Scientist: The binder covers a mostly helical surface of a tetratricopeptide repeat protein from Paracrocinitomix mangrovi, where hydrophobic patches lie between charged side chains.

The target sequence is: MISICESLVDKIENSKNPNLAVVSFADSLFTKRNYCLSYRIYSGCKQDAHVTSRINDIDKMVIHCDSDEEQYFAIIQTAEKYVKEGNHEKALLLFQRALAINPNDPYPKKRITDLGG

The starting design, a 73-residue minibinder, is: SALAEFIETLRDRMLVRYLEYYIGAKIMGKDPEENEKKKEKAKEALKEFEELAKKGASVEEFLSLFLSFAKSN

The two are predicted to dock like this:
Amino acid sequence: MISICESLVDKIENSKNPNLAVVSFADSLFTKRNYCLSYRIYSGCKQDAHVTSRINDIDKMVIHCDSDEEQYFAIIQTAEKYVKEGNHEKALLLFQRALAINPNDPYPKKRITDLGG
Amino acid sequence: SALAEFIETLRDRMLVRYLEYYIGAKIMGKDPEENEKKKEKAKEALKEFEELAKKGASVEEFLSLFLSFAKSN
């Protein structure tokens, strides 16, 4: 099965219209309701009526795009390390902390359930 | 699954960083030499991510790759 990542990178690198290719990817994120990542891309692109309209639509949503992603993923990494070491108590505490940072991500919630919390 | 969505989230975040560097280097002409260098590093990291996916790597391996990439950018 061909990876979406490799195919997308190749498509962008070979594109005859670079800005359109990047905007198309942002549109796909917007359709999936990944507004924070789409906003980052739209904000960097050449501005036209379409891109400006998308930015305005996202601004109206009043979404807090938390940039604390390194902390979040580092906490999960540490929690997974404790699971591997058999320290489920510390792992549970860290997954609960991760869930508090990003309550809408189903992954830490799943891991809490897996560990009996 | 929640694991699959989590792995996809890591991938999408790396891809967005690649795209930000691509925009700077190829579209906006902002610090083009620096952004080209960062773009190539992000491209290499995405290839590594793909190799992890092909071999059915653990979530710990994906996280290690992502965090190492994020610290260097």
């Amino acid at each position: 099965m061909i990876s979406i990542c490799e195919s997308l990178v190749d498509k962008i690198e070979n594109s005859k219209n670079p800005n359109l290719a990047v905007v198309s990817f942002a549109d796909s994120l917007f359709t999936k309701r990944n507004y924070c990542l789409s906003y980052r891309i739209y904000s960097g692109c050449k501005q036209d009526a379409h891109v400006t309209s998308r930015i305005n639509d996202i601004d109206k949503m009043v979404i807090h795009c938390d940039s604390d992603e390194e902390q979040y993923f580092a906490i999960i990494q540490t929690a997974e390390k404790y699971v591997k070491e058999g320290n489920h108590e510390k792992a549970l505490l860290l997954f609960q902390r991760a869930l508090a940072i990003n309550p809408n991500d189903p992954y830490p919630k799943k891991r809490i359930t897996d560990l009996g919390g | 699954s929640a694991l699959a969505e989590f792995i996809e989230t890591l991938r999408d975040r790396m891809l967005v960083r690649y795209l930000e560097y691509y925009i700077g280097a190829k579209i906006m002409g902002k610090d083009p030499e620096e952004n080209e260098k960062k773009k190539e590093k992000a491209k290499e990291a995405l290839k590594e991510f793909e190799e992890l996916a092909k071999k059915g790597a653990s979530v710990e391996e994906f996280l290690s790759l992502f965090l190492s990439f994020a610290k260097s950018n």

How does it sit there?

Colleague: Its first helix runs across the target's Phe25, Leu37 and Phe73, its second lies by the target's N-terminal end, and its third rests near the target's Phe73 and Gln77. Every structure and outcome here is computed by a predictive model, with nothing measured in a lab.

Scientist: The first mutant has L15G and V16L. Binder Leu15 touches the target's Leu8 and Phe25, and Val16 its Leu37, Arg40 and Ile41. How well does it bind?

Colleague: Probably far less well, so the start remains the running best. The model cannot place this mutant reliably. Glycine removes a hydrophobic side chain and destabilizes helices, while leucine may crowd its site, and either could be responsible.

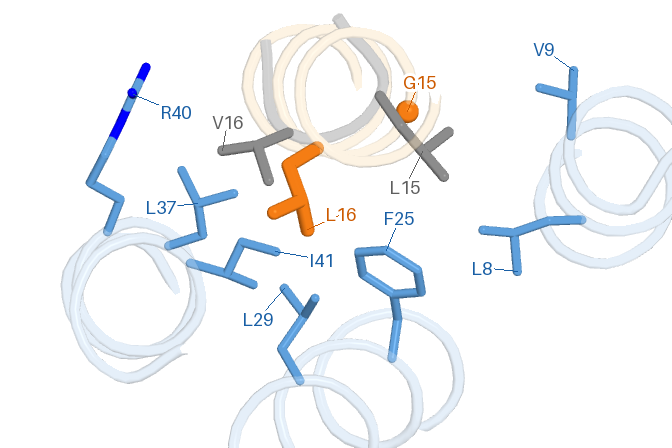
L15G and V16L, laid onto the earlier pose near target Leu8, Phe25, Leu37 and Ile41, with old side chains gray, new ones orange and target residues blue. Dashes in these pictures mark polar contacts in a single prediction; the description keeps to bonds found in a majority of the models.

Scientist: Next come A2V and Y22F. Ala2 meets the target's Pro106 and Lys110. Tyr22 lies against its Ile12, Pro18 and Val22, hydrogen bonding to the Ile12 backbone. Should I prioritize this mutant?

Colleague: Yes, predicted binding rises, and both swaps enter the running best. Val2 additionally reaches the target's Tyr107. Phe22 gives up the hydrogen bond but keeps those neighbors and adds target Glu13. Extra nonpolar contact may help, though neither swap can be credited alone.

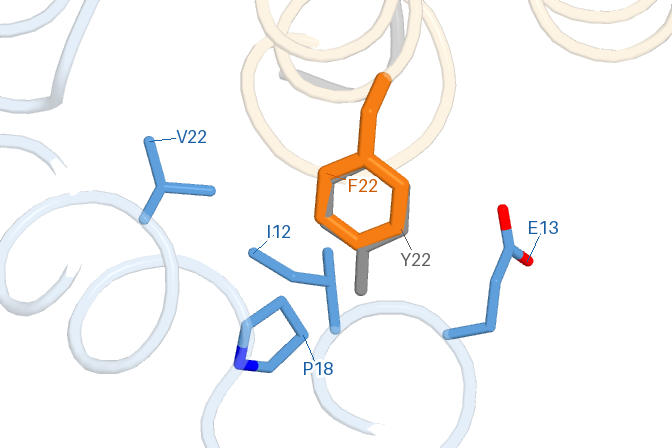
Y22F beside target Ile12, Glu13, Pro18 and Val22.

Scientist: Binder Glu50 hydrogen bonds to the backbone of target Ser3 and Ile4, close to the similarly charged Glu6. Up, down or flat after E50D?

Colleague: Up, in the prediction, and Asp50 is carried forward. It hydrogen bonds to the backbone of target Cys5 and Glu6. Exposed backbone NH groups at the start of a helix welcome a carboxylate, and the shorter side chain probably caps this one better, despite the nearby negative charge.

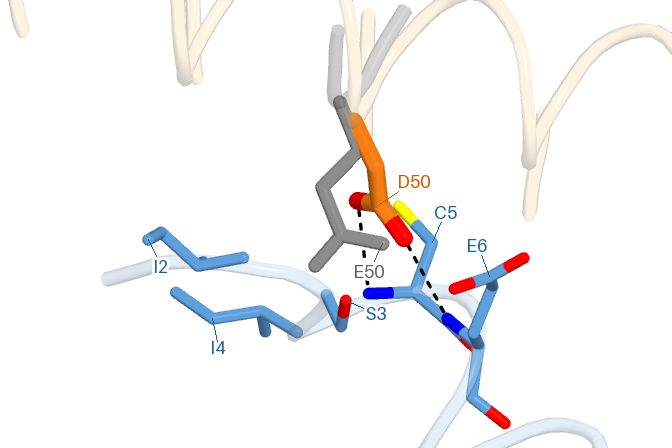
E50D beside target Ser3, Ile4, Cys5 and Glu6.

Scientist: Now L19A with S64D. Leu19 contacts the target's Ile12 and Phe25, and Ser64 just grazes its Gln77. Could these weaken the interaction?

Colleague: Unlikely; they are predicted to strengthen it, and both join the running best. Ala19 sits against target Phe25 and Ile41, while Asp64 hydrogen bonds to Gln77. A smaller residue may let the helix settle closer, since binder Val16 now reaches Phe25 too, but the new hydrogen bond could equally explain the gain.

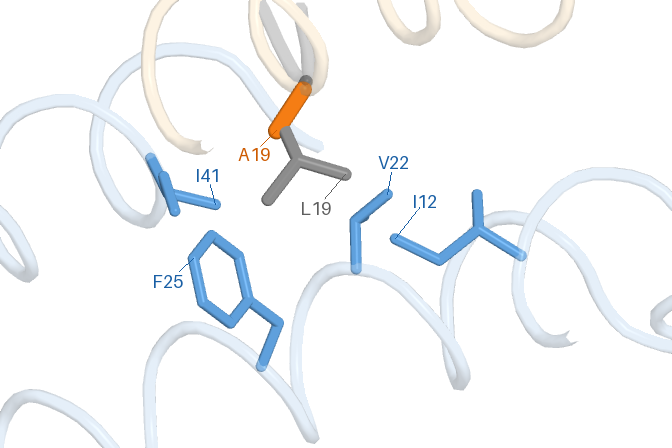
L19A among target Ile12, Val22, Phe25 and Ile41.

Scientist: Take F6L and E20A. Phe6 nestles among the target's Phe73, Ile76 and Tyr107, and Glu20 forms a salt bridge with its Arg40. How well does that bind?

Colleague: Probably much less well, so neither is kept. Leu6 no longer reaches Ile76, and Ala20 has no lasting partner. Binder Arg17 also loses its salt bridge to target Glu69. Poorer hydrophobic filling and lost charge pairing may both contribute.

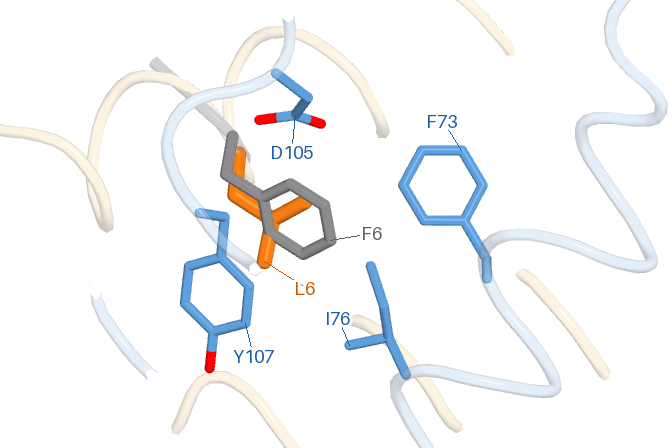
F6L near target Phe73, Ile76 and Tyr107.

Scientist: In the running best, Lys47 rests against the target's Glu6 and Phe49 against its Cys5. Is K47E with F49L a priority?

Colleague: No, predicted binding falls, and the pair is dropped. Glu47 hardly meets Glu6, and Leu49 loses regular contact with the target. Putting an acid beside an acid is plausibly unfavorable, and leucine may be too short to cover Cys5.

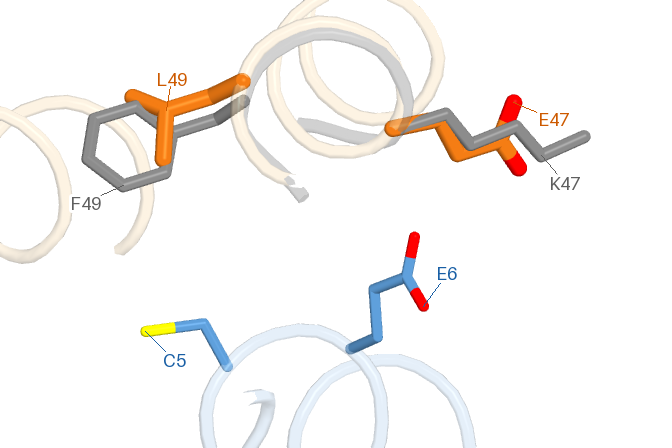
K47E and F49L beside target Cys5 and Glu6.

Scientist: Ala19 currently touches the target's Phe25 and Ile41. With A19W alone, is binding up, down or flat?

Colleague: Sharply down, as modelled, so alanine stays. Trp19 adds contacts with target Ile12, Ala21 and Val22, but binder Leu15, Phe22 and Ile23 lose theirs with target Cys5, Val22 and Cys45, respectively. The large ring probably props the helix away from the surface, gaining local contact at its neighbors' expense.

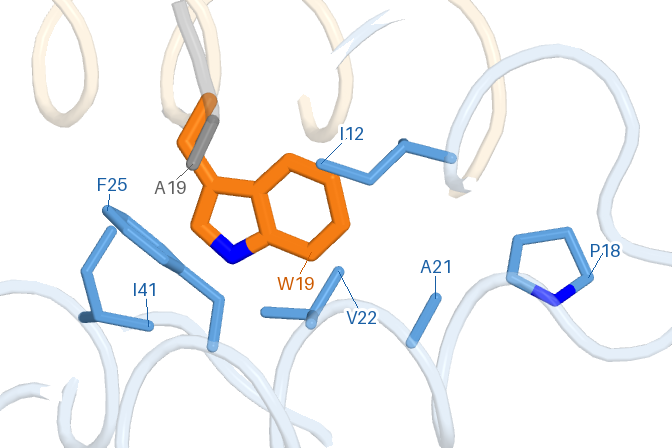
A19W among target Ile12, Ala21, Val22, Phe25 and Ile41.

Scientist: What about L3Y and R11V? Leu3 only brushes the target's Tyr107. Arg11 lies along its Ile4 and Cys5, near the positive Lys32. Could they weaken binding?

Colleague: Yes, likely by a lot, and neither is adopted. Tyr3 finds no consistent partner, and Val11 retains only Cys5. Arginine's long aliphatic stem may be worth more than any repulsion costs, and valine suits helices less well, though the tyrosine could share the blame.

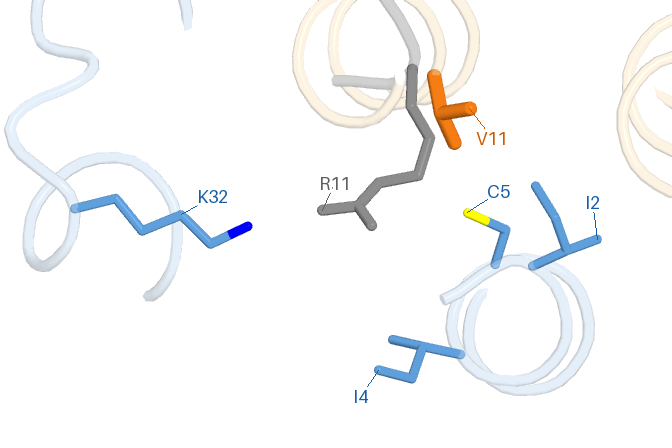
R11V near target Ile4, Cys5 and Lys32.

Scientist: Consider R13N and M28L. Arg13 touches the target's Leu37 and Phe73 and forms a salt bridge with Glu69, near Arg40. Met28 skims target Gly44, Cys45 and Lys46. How well does this mutant bind?

Colleague: Probably about as well as before, so the running best stands. Asn13 keeps Leu37 and Phe73, and Leu28 remains peripheral. Target Glu69 loses its salt bridges to both binder Arg13 and Arg17. Relief of repulsion from Arg40 may compensate, or those bridges may count for little.

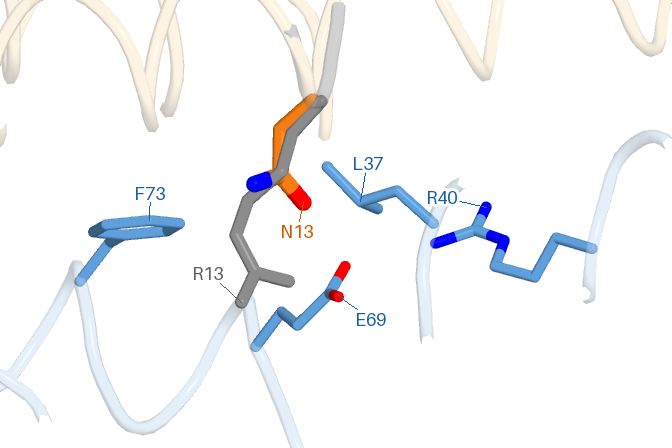
R13N near target Leu37, Arg40, Glu69 and Phe73.

Scientist: Then I27M with L67W. Ile27 contacts the target's Pro18, Asn19, Val22 and Lys46, and Leu67 its Phe73, Ala74 and Gln77. Should I prioritize it?

Colleague: No, expected binding falls steeply, and both are discarded. Met27 loses Lys46, while Trp67 holds on to Ala74 alone. Both remain hydrophobic, so shape is the likely problem, with tryptophan perhaps too bulky to lie where leucine does.

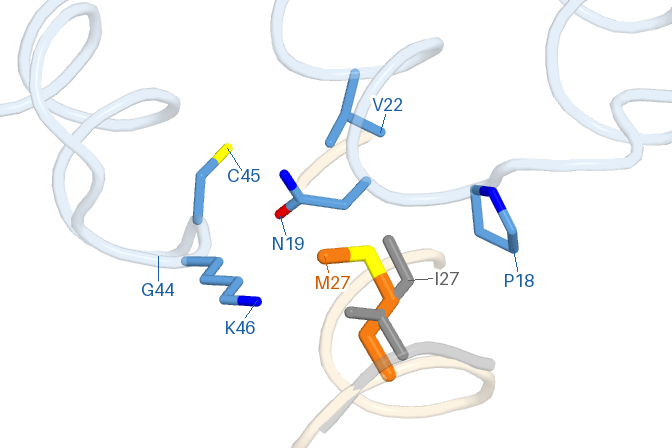
I27M near target Pro18, Asn19, Val22 and Lys46.

Scientist: Now L3V and F22Y. Leu3 has that faint contact with target Tyr107, and Phe22 meets the target's Ile12, Glu13, Pro18 and Val22. Up, down or flat?

Colleague: Flat, by prediction, leaving the running best unchanged. Val3 touches target Lys110, and Tyr22 restores the hydrogen bond to the Ile12 backbone. Either ring seems acceptable. That hints that A2V mattered in the earlier gain, although L3V clouds the comparison.

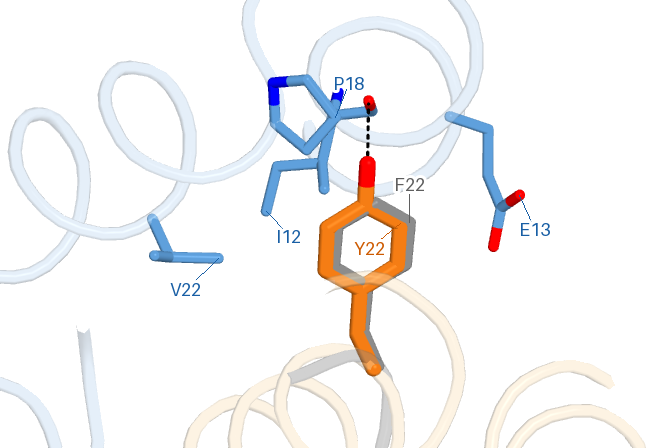
F22Y beside target Ile12, Glu13, Pro18 and Val22.

Scientist: Another mutant pairs F6L with F49H. Phe6 sits among the target's Phe73, Ile76 and Tyr107, and Phe49 covers its Cys5. Could that weaken the interaction?

Colleague: Yes, a large loss is predicted, and both phenylalanines stay. His49 still touches Cys5, while Leu6 again misses Ile76. Both mutants carrying F6L fare badly, which suggests the site needs the ring, though that swap never appears alone.

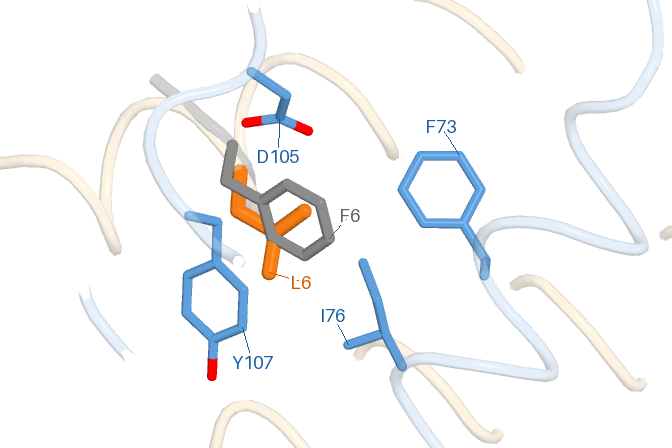
F6L beside target Phe73, Ile76 and Tyr107.

Scientist: How well does it bind after A19T and I27Q? Ala19 faces the target's Phe25 and Ile41, and Ile27 the patch around its Pro18 and Val22.

Colleague: Probably far less well, so neither goes forward. Thr19 adds target Val22, but Gln27 makes no persistent contact. Glutamine may be too polar for that patch, and threonine brings a branch and a hydroxyl into a seemingly tight, nonpolar spot.

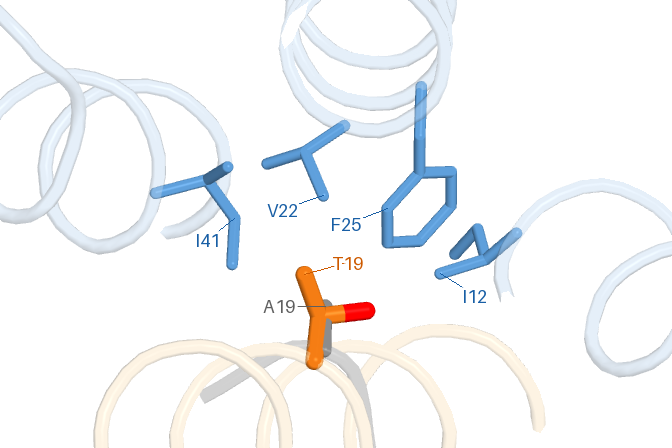
A19T among target Ile12, Val22, Phe25 and Ile41.

Scientist: Binder Ile23 fits against the target's Val22, Gly44 and Cys45. Would you prioritize I23F?

Colleague: No, modelled binding drops greatly, and isoleucine stays. Phe23 retains only Val22, and the binder moves on the target, with Ala19 losing target Ile41 and Phe22 losing target Val22. The hollow by Gly44 is probably too shallow for a rigid ring.

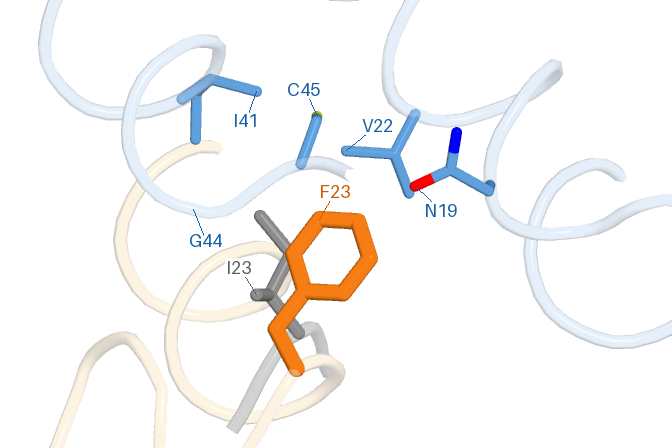
I23F near target Val22, Ile41, Gly44 and Cys45.

Scientist: Next are L15V and E20D. Leu15 touches the target's Cys5, Leu8 and Phe25, and Glu20 pairs with its Arg40. Up, down or flat?

Colleague: Down, in the model, so the running best holds. Asp20 keeps the salt bridge, but Val15 loses Cys5, and binder Ala19 slips off Phe25. Reduced filling at position 15 would fit the glycine mutant too, although both new residues also form helices less readily.

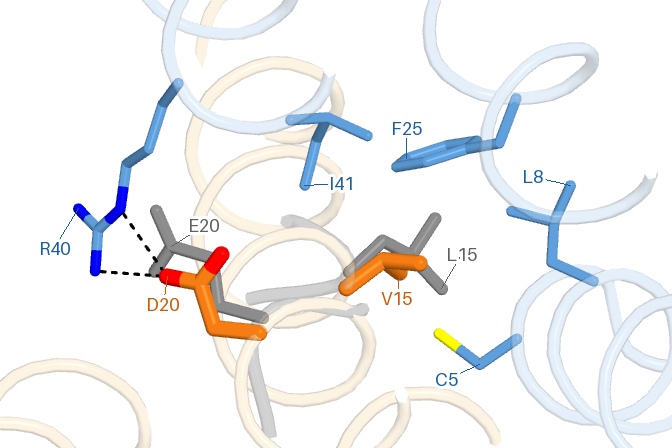
L15V and E20D near target Cys5, Leu8, Phe25 and Arg40.

Scientist: Could R11F with L63Y weaken binding? Arg11 runs along the target's Ile4 and Cys5, and Leu63 lies against its Phe73, Ile76 and Gln77.

Colleague: Yes, it likely weakens it greatly, and both are set aside. Phe11 loses Ile4, as valine does. Tyr63 hydrogen bonds to the backbone of target Phe73, Ala74 and Gln77 but loses Ile76. Those bonds may not repay burying a hydroxyl and disturbing the hydrophobic fit, though the swaps cannot be separated.

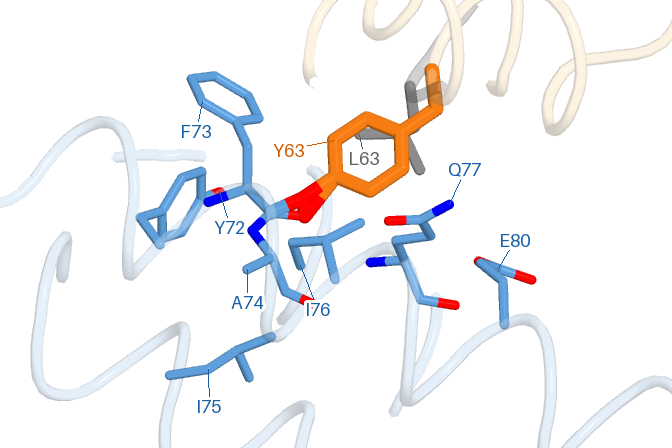
L63Y near target Phe73, Ala74, Ile76 and Gln77.

Scientist: Take E8D and K47N. Glu8 forms a salt bridge with the target's Lys32, and Lys47 leans on its Glu6. How well does this one bind?

Colleague: Probably much less well, and neither is kept. Asp8 preserves the bridge, while Asn47 no longer holds on to the target. Both mutants replacing Lys47 lose ground, so its length or charge may matter. These local contacts don't readily explain so large a drop.

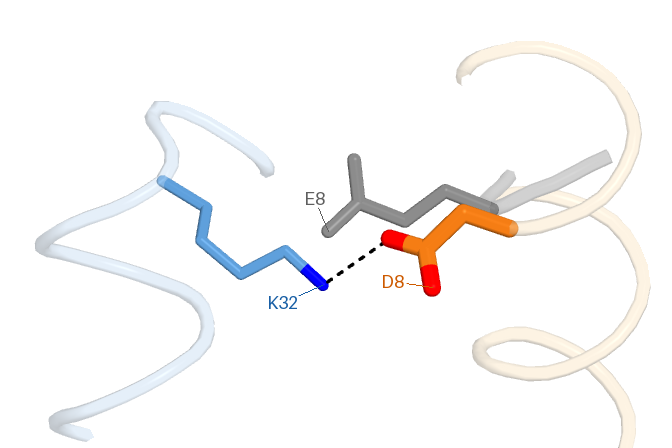
E8D beside target Lys32.

Scientist: Which design is best overall?

Colleague: The one carrying A2V, L19A, Y22F, E50D and S64D. It is predicted to bind far better than the start, with a confidently modelled interface.

Its sequence is: SVLAEFIETLRDRMLVRYAEYFIGAKIMGKDPEENEKKKEKAKEALKEFDELAKKGASVEEFLDLFLSFAKSN

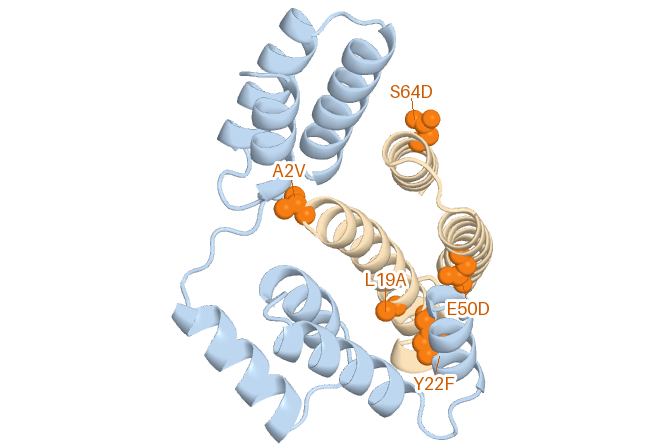
The final complex, with the target pale blue, the binder pale orange and side chains that differ from the start as orange spheres.

Scientist: So what does this target want from a binder?

Colleague: The predictions favor a closely fitted hydrophobic stripe on the first helix. Binder Leu15, Val16 and a small Ala19 surround target Phe25, while an aromatic residue at 22 and isoleucines at 23 and 27 gather around target Val22. Binder Phe6, Leu63 and Leu67 cover target Phe73, with Val2 reaching Tyr107.

At the edges, they favor binder Asp50 against the target's N-terminal backbone, Phe49 and a long Arg11 by target Cys5, and Lys47 by target Glu6. Binder Glu8 and Glu20 pair with target Lys32 and Arg40, and Asp64 with target Gln77. Positions 13 and 28 look more forgiving.

The clearest things to avoid are bulky rings at 19 and 23. Evidence from paired swaps also argues against enlarging 63 or 67, shrinking 6 or 15, and making 27 polar.